The binder covers a mixed surface of helices, strands and loops on a GNAT-family acetyltransferase from Bacteroidota, with many glutamates and several aromatic side chains. The binder meets it with one face of a helix, a strand, a loop and its C-terminal tail.

Target sequence: MEIKKLEKLNNNPSLDWGMNGYTTDKILAVSAVEFSGSFEFILKEKSIPYTKIWKTSSDEIRELNEIIEKGHSFGVFEEEKLLGWIICEHRTWNNSFYIENILISENLRRQGAGAQLIKNAVREARSLKCRIIELETQNTNYPAIQFYRRLGFSITGLNTRLYENTDETAVFMTLDL

Starting binder: MEELRVEITRLDEDNYLIELIYISDKIVITERDIATKENFDEKLKELKGRLRRAIRRAKNGGRV

A model of the two together, with the target as the first chain:
């Protein structure tokens, strides 16, 4: 397993990486309580099955390449075959490092590739002197939230109205650098 | 109905704040950056791409 800077892609290898999505038996349920002079958002574990699958398209590659060409993204390789990526963008206005996408082939999952990709992203963000690394996920993506928490990310924001799908709340997670 | 607005605010002699604002009946998304006269076109192109991706995330959920 070798991790190196990702270069512009000619095709979408992720079509061969298996499921682009997640299945979980637990979510972070979000509630909001508002009363005179006070606002509270509570995220609480709830045992409920949830499945989300994203459809992959050729237009996705063009959009990912717009970010990849900036030179801050990484791929994981075996025998010169690209089996996963972390797509990252430096956002200069607030000096942050943003994770646009992370995806790993099913055949390589549970071998630490995700943590290694994040380590490379952290190194890149520090070399750019970014304040933070930031990402956006769903409250229903409990596996991803736990993965990032184990790597030192914290939940730093919510948006209950960002997504058209009302079953999901946007959860923003941040690593201080 | 969908609306796209571009707002440009001069911050000082050399710097501008660019805000691209997508407005629909369901959501509002803003992408912003600071640009100089010299890099204005590059920043605007970058912001258009960023907004397009943010709109897609709002419709499909983020994949992180």
């Amino acid at each position: 397993m070798e991790i190196k800077k990702l270069e512009k892609l000619n095709n979408n290898p992720s079509l061969d990486w298996g499921m682009n999505g997640y299945t979980t038996d637990k979510i972070l349920a979000v509630s909001a309580v508002e009363f005179s002079g006070s606002f509270e958002f509570i995220l609480k574990e709830k045992s409920i099955p949830y499945t989300k699958i994203w459809k992959t398209s050729s237009d996705e590659i063009r959009e990912l390449n717009e970010i990849i060409e900036k030179g801050h993204s990484f791929g994981v390789f075996e025998e010169e075959k690209l089996l996963g990526w972390i797509i990252c963008e430096h956002r200069t206005w607030n000096n942050s490092f943003y994770i646009e996408n992370i995806l790993i082939s099913e055949n390589l999952r549970r071998q630490g590739a995700g943590a290694q990709l994040i380590k490379n992203a952290v190194r890149e963000a520090r070399s750019l002197k970014c304040r933070i690394i930031e990402l956006e996920t769903q409250n229903t993506n409990y596996p991803a939230i736990q993965f990032y928490r184990r790597l030192g990310f914290s939940i730093t924001g919510l948006n209950t109205r960002l997504y058209e799908n009302t079953d999901e709340t946007a959860v923003f997670m941040t690593l201080d650098l | 109905m969908e609306e796209l607005r571009v707002e440009i605010t001069r911050l000082d002699e050399d710097n501008y704040l660019i805000e691209l604002i997508y407005i629909s009946d369901k959501i509002v998304i803003t992408e912003r950056d600071i640009a100089t006269k010299e890099n204005f076109d590059e920043k605007l192109k970058e912001l258009k791409g960023r907004l397009r991706r943010a709109i897609r995330r709002a419709k499909n959920g983020g994949r992180v």

Every structure and binding effect here is computed, not measured. Residues spelled out in full belong to the binder, and three-letter names such as Glu66 belong to the target. Each round edits the current lead, initially the starting binder, and only an improvement is carried forward.

Round 1 changes arginine 52 to glutamine, at a helix position that forms a salt bridge with Glu66. Can this edit be regarded as beneficial?

Result: No, it is predicted to be inconsequential. Glutamine finds no lasting contact, so this bridge seems dispensable, perhaps because arginine 53 also pairs with Glu66.

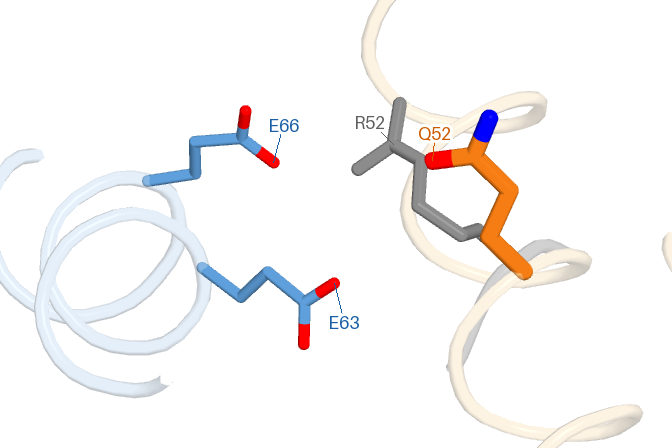
Arginine 52 to glutamine near Glu63 and Glu66, with the old side chain gray, the new one orange and target residues blue. The close-ups each come from a single predicted structure, whose polar contacts are dashed; the text goes by what most predictions agree on, which may be fewer bonds.

Round 2 changes glycine 62 to proline in the tail, where the backbone hydrogen-bonds to Gln138. Does the binder attach better than before?

Result: Yes, it is predicted to attach better, and this becomes the current lead. Proline keeps the hydrogen bond and rests against Glu136 and Tyr163. Its ring probably fills empty space while stiffening a flexible tail.

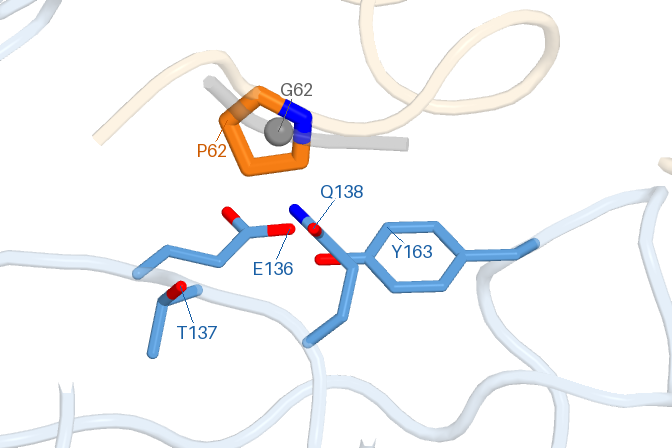
Glycine 62 to proline beside Glu136, Thr137, Gln138 and Tyr163.

Round 3 changes lysine 26 to arginine and valine 64 to threonine. The loop lysine lies against Glu164, and the terminal valine sits among Ile99, Ile102, Leu135 and Tyr148. How would you characterise the impact on the bound state?

Result: The modelled bound state is about as stable as before. Arginine only grazes the target. Threonine loses Leu135 but hydrogen-bonds to the Glu136 backbone, plausibly an even trade.

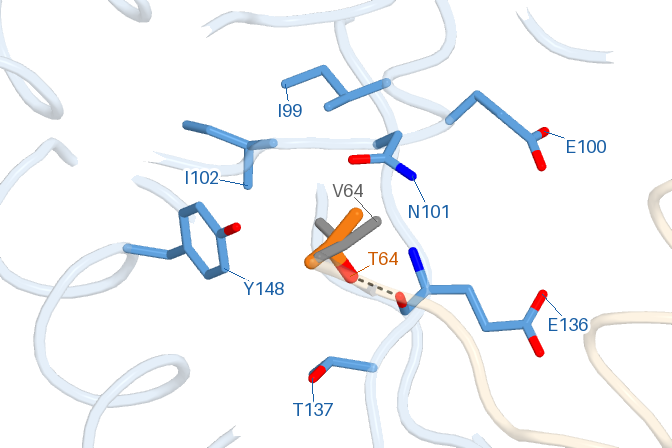
Valine 64 to threonine among Ile99, Ile102, Glu136 and Tyr148.

Round 4 changes arginine 52 to lysine and arginine 53 to phenylalanine. Both helix arginines pair with Glu66 and touch Glu63, and the second also touches Ile67. Should we expect the binder to improve?

Result: No, expect a steep decline, with no reliable bound arrangement. Position 52 tolerated glutamine, so suspicion falls on putting an uncharged ring among glutamates at 53.

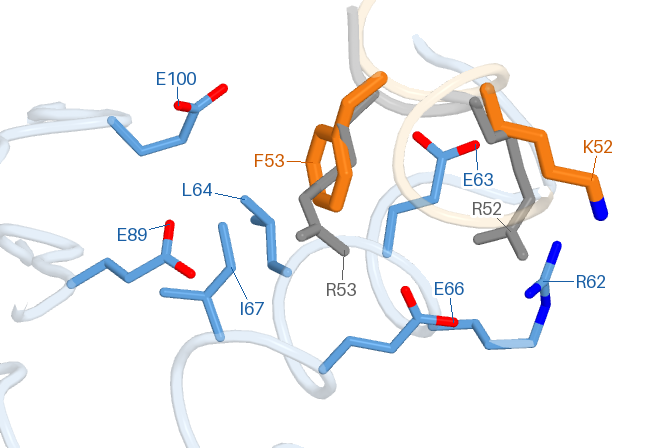
Arginine 52 to lysine and arginine 53 to phenylalanine near Glu63, Glu66 and Ile67.

Round 5 changes glycine 49 to arginine, arginine 57 to glutamate, alanine 58 to proline and glycine 61 to lysine. Glycine 49 grazes Glu66, arginine 57 pairs with Glu100, and the backbones at 58 and 61 hydrogen-bond to Glu164 and Trp54. Are these edits beneficial?

Result: No, they are predicted to be severely detrimental, and the binder's placement becomes uncertain. Glutamate could repel Glu100 and proline could distort the helix, but no edit is isolated.

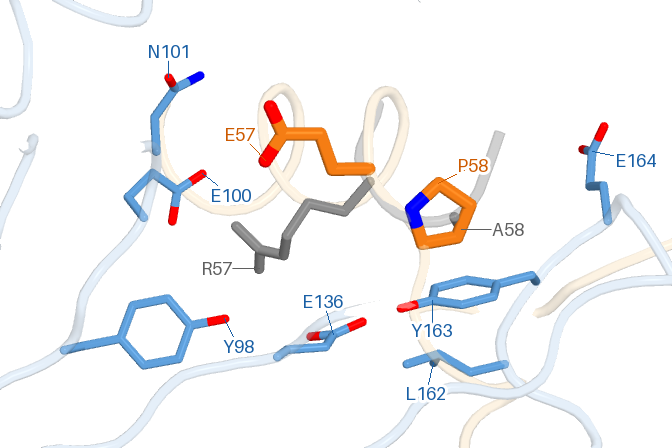
Arginine 57 to glutamate and alanine 58 to proline, overlaid on the earlier design's pose near Glu100, Leu162 and Glu164.

Round 6 changes arginine 52 to tryptophan and proline 62 to asparagine. The arginine pairs with Glu66, while the proline rests on Glu136 and Tyr163. Does the binder now attach better?

Result: No, it is predicted to attach less well. Tryptophan merely brushes Glu63. Asparagine gains a hydrogen bond to Tyr98 but loses proline's packing, the likelier cost given rounds 1 and 2.

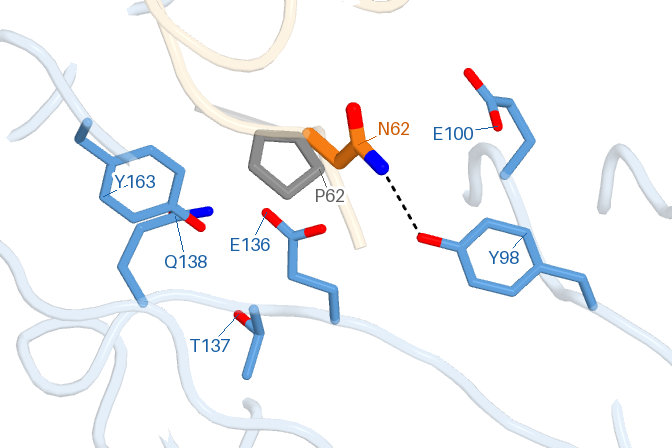
Proline 62 to asparagine near Tyr98, Glu136, Gln138 and Tyr163.

Round 7 changes lysine 26 to arginine, lysine 59 to arginine, arginine 63 to lysine and valine 64 to threonine. Both lysines touch Glu164. Arginine 63 pairs with Glu60 and lies against Trp54 and Asn101, and the valine occupies its largely hydrophobic pocket. What happens to the bound state?

Result: It is predicted to be stabilised, and all four edits enter the current lead. Arginine 59 holds a salt bridge with Glu164, lysine 63 keeps Glu60 and Trp54, and threonine hydrogen-bonds to Glu136 and Thr137. The edits at 26 and 64 made no difference in round 3, so the gain probably needs 59, 63 or both.

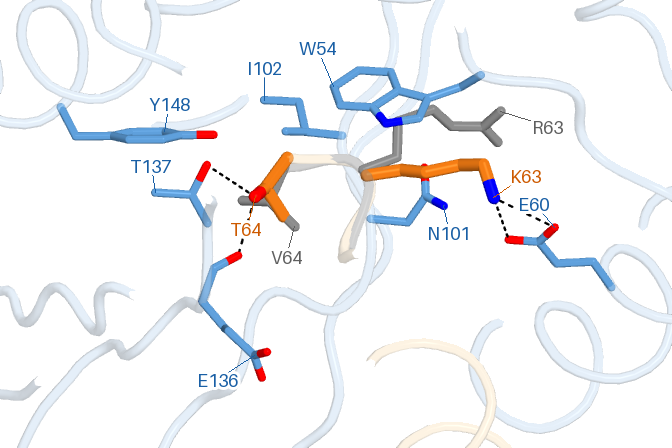
Valine 64 to threonine and arginine 63 to lysine near Trp54, Glu60, Glu136 and Thr137.

Round 8 changes arginine 57 to phenylalanine and lysine 63 to tyrosine. The arginine bridges Glu100 and Glu136 and hydrogen-bonds to Tyr98, and the lysine pairs with Glu60. If we introduce these edits, should the binder improve?

Result: No, expect a large decline. Phenylalanine only leans on Glu100, while tyrosine touches Trp54 and hydrogen-bonds to Glu60. Neither ring can make a salt bridge, which likely explains the loss.

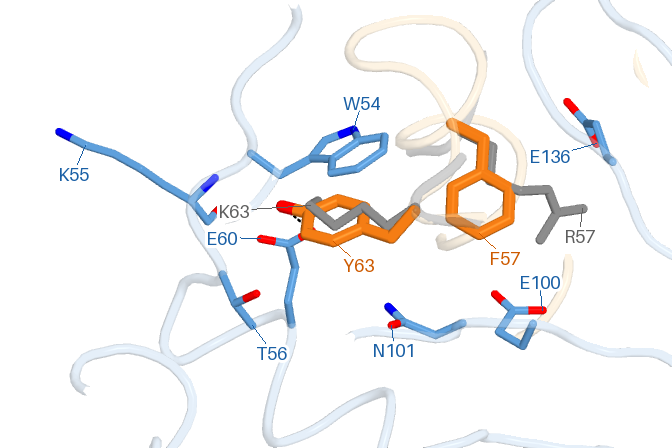
Arginine 57 to phenylalanine and lysine 63 to tyrosine near Trp54, Glu60, Glu100 and Glu136.

Round 9 changes arginine 26 to phenylalanine, lysine 43 to glutamine, glutamate 46 to aspartate and threonine 64 to valine. The old residues respectively graze the loop around Glu164, hydrogen-bond to Thr92, pair with Lys70 and hydrogen-bond to Glu136 and Thr137. Is this set beneficial for engaging the target?

Result: No, it is computed to be inconsequential. Phenylalanine meets Glu164, glutamine loses the Thr92 bond, aspartate keeps Lys70 and valine regains hydrophobic packing. The terminal pocket seems to accept either valine or threonine.

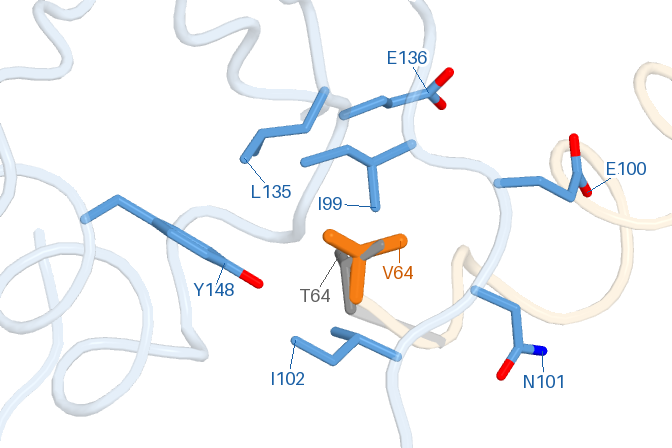
Threonine 64 to valine among Ile99, Ile102, Leu135 and Tyr148.

Round 10 changes glycine 49 to alanine, alanine 58 to lysine, proline 62 to alanine and threonine 64 to aspartate. The glycine lies near Glu66, the alanine against Leu162, the proline against Tyr163 and the threonine against Ile102. Would you say the binder attaches better afterwards?

Result: No, it is predicted to attach far less well, without a dependable placement. A charge in the terminal pocket and the loss of proline's ring are plausible causes, though the four effects cannot be separated.

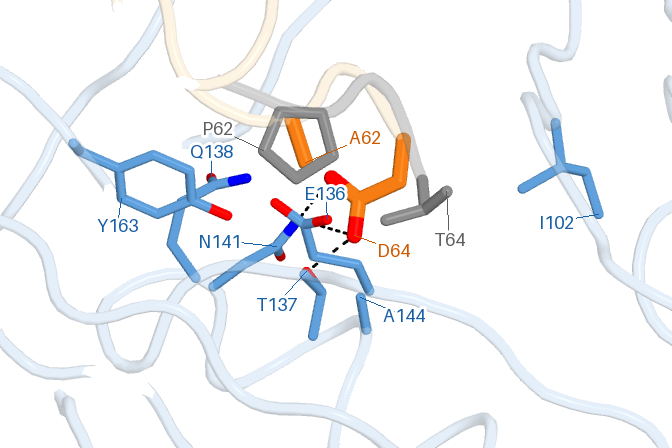
Threonine 64 to aspartate and proline 62 to alanine near Ile102, Glu136 and Tyr163.

Round 11 changes arginine 26 to methionine and alanine 58 to lysine. The arginine skims the Glu164 loop, and the alanine touches Leu162 while sharing a backbone hydrogen bond with Glu164. How is the bound state affected?

Result: The modelled bound state is destabilised. Methionine makes no lasting contact, and lysine gains a salt bridge with Glu164 but loses Leu162. Position 58 may suit a small residue better than an extra charge.

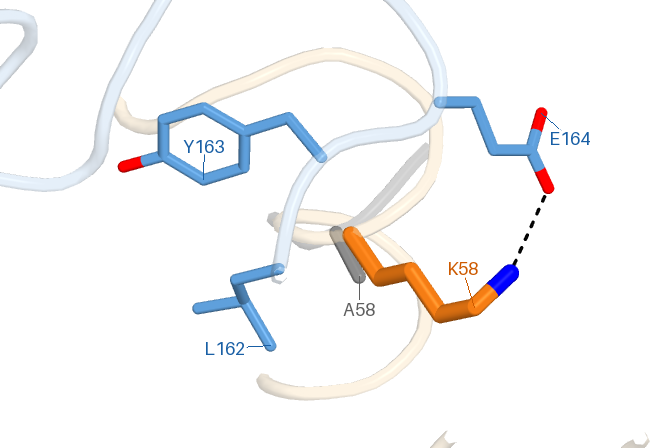
Alanine 58 to lysine beside Leu162, Tyr163 and Glu164.

Round 12 changes arginine 53 to asparagine. This arginine lies against Glu63 and Ile67 and bridges Glu66, Glu89 and Glu100. Should we expect an improvement?

Result: No, expect a sharp decline, with no trustworthy bound arrangement. This lone edit marks arginine 53 as a predicted anchor. Asparagine presumably lacks both the reach and the charge to hold the glutamate cluster.

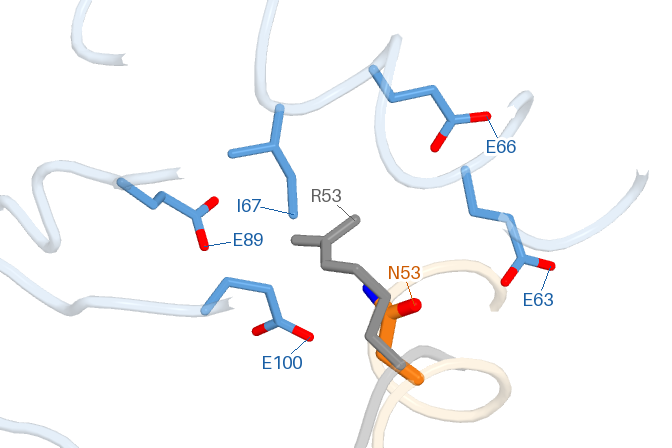
Arginine 53 to asparagine among Glu63, Glu66, Ile67, Glu89 and Glu100.

Round 13 changes aspartate 25 to proline and glutamate 46 to aspartate. The loop aspartate has no persistent target contact, and the helix glutamate pairs with Lys70. Can these edits be considered beneficial?

Result: Yes, they are predicted to be beneficial, and both join the current lead. Aspartate 46 keeps the bridge and proline stays clear of the target, so the contacts do not explain the gain. Proline may steady its loop.

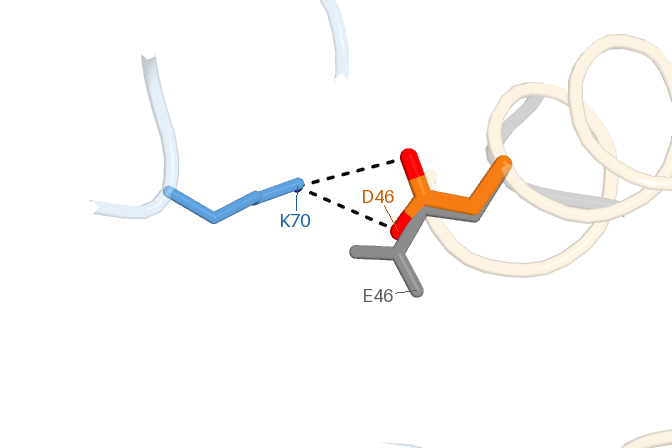
Glutamate 46 to aspartate beside Lys70.

Round 14 changes arginine 32 to valine and glutamate 42 to glutamine. The strand arginine lies against Trp93, and the helix glutamate pairs with Lys70. Is attachment better than before?

Result: Yes, predicted attachment is better, and both edits pass into the current lead. Valine still touches Trp93, while glutamine only brushes Lys70. Valine suits both a strand and an aromatic neighbour, but either edit could be responsible.

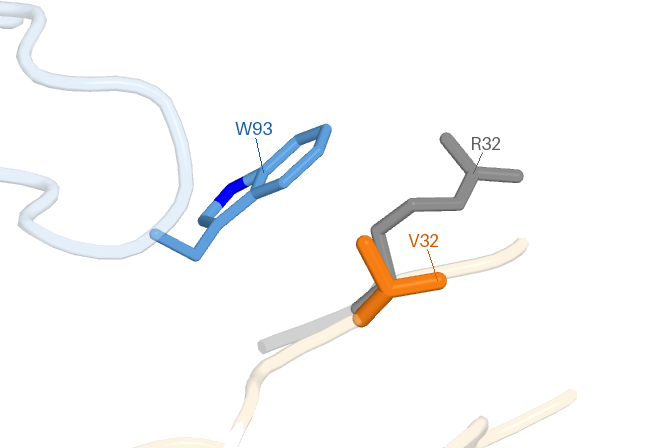
Arginine 32 to valine beside Trp93.

Round 15 changes alanine 58 to valine and asparagine 60 to glutamate at the helix end. The alanine touches Leu162, and the asparagine's backbone hydrogen-bonds to Lys52. What is the impact on the bound state?

Result: It is predicted to be strongly destabilised. Those contacts survive, but the new glutamate sits near Glu60, and the Trp93 and Thr92 contacts vanish. Charge repulsion, or valine's poorer fit in a helix, may shift the binder.

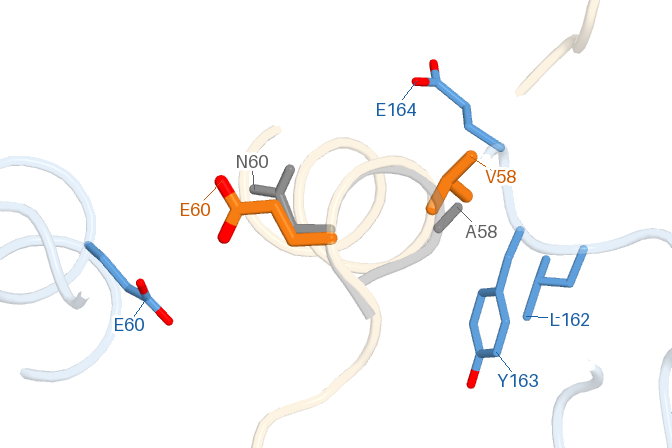
Alanine 58 to valine and asparagine 60 to glutamate near Glu60, Leu162 and Glu164.

Round 16 changes valine 32 to threonine and arginine 57 to lysine. The valine touches Trp93, and the arginine lies against Tyr98 while bridging Glu100 and Glu136. Should the binder improve with these edits?

Result: No, expect a decline. Threonine retains Trp93, and lysine keeps Glu100 and a hydrogen bond to Tyr98, but loses Glu136 and the packing on Tyr98. Arginine's broad, flat tip probably serves more partners at once.

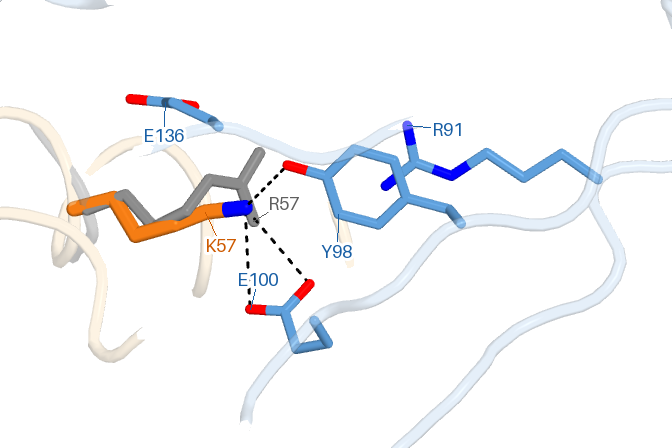
Arginine 57 to lysine among Arg91, Tyr98, Glu100 and Glu136.

Round 17 changes isoleucine 27 to phenylalanine and lysine 63 to tryptophan. The strand isoleucine touches Leu162, and the lysine lies against Trp54 and pairs with Glu60. Is this pair of edits beneficial?

Result: No, it is predicted to be highly detrimental. Both rings touch more residues, yet the Glu60 salt bridge disappears, as do arginine 26's hydrogen bonds to Arg161 and Leu162. Added bulk apparently cannot replace these polar links.

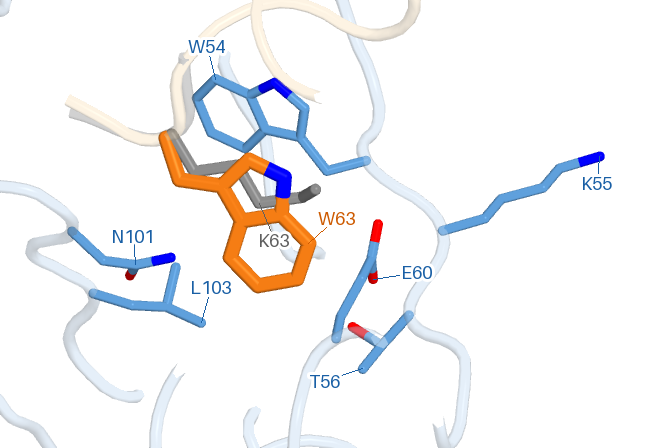
Lysine 63 to tryptophan near Trp54, Thr56, Glu60, Asn101 and Leu103.

Round 18 changes arginine 26 to glutamate and proline 62 to phenylalanine. In the current lead, the arginine hydrogen-bonds to the backbone of Arg161, Leu162 and Tyr163, and the proline nestles against Glu136, Thr137, Gln138 and Tyr163. Does the binder attach better?

Result: No, it is predicted to attach much less well, and its placement is uncertain. Glutamate may repel Glu164, and phenylalanine may be too large for proline's niche.

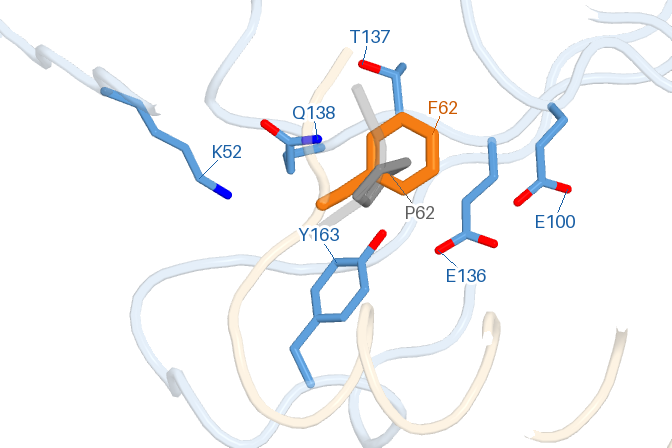
Arginine 26 aside, proline 62 to phenylalanine near Glu136, Thr137, Gln138 and Tyr163.

The best design overall comes from round 14 and carries the edits of rounds 2, 7, 13 and 14. It is predicted to bind far better than the starting binder, with a confidently modelled interface.

Final binder: MEELRVEITRLDEDNYLIELIYISPRIVITEVDIATKENFDQKLKDLKGRLRRAIRRARNGPKT

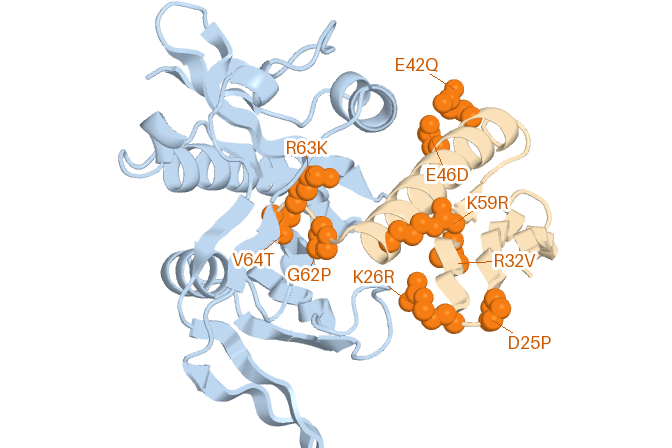
The final complex, with the target pale blue, the binder pale orange and side chains that differ from the start as orange spheres.

For this target, the predictions favor a positively charged helix face, with arginine 53 reaching Glu66, Glu89 and Glu100, and arginine 57 reaching Tyr98, Glu100 and Glu136. In the tail they favor proline 62 against Tyr163, a positive residue at 63 facing Glu60, and threonine or valine in the pocket at 64. The best design also places small alanine 58 against Leu162, arginines 26 and 59 by Glu164, and valine 32 against Trp93, while position 52 tolerates losing its charge. The predictions argue against shortening or neutralising arginine 53. With less certainty, since these edits came in groups, they also discourage aromatic rings at 53, 57, 62 or 63, larger residues at 58, and negative charges at 26, 57, 60 or 64.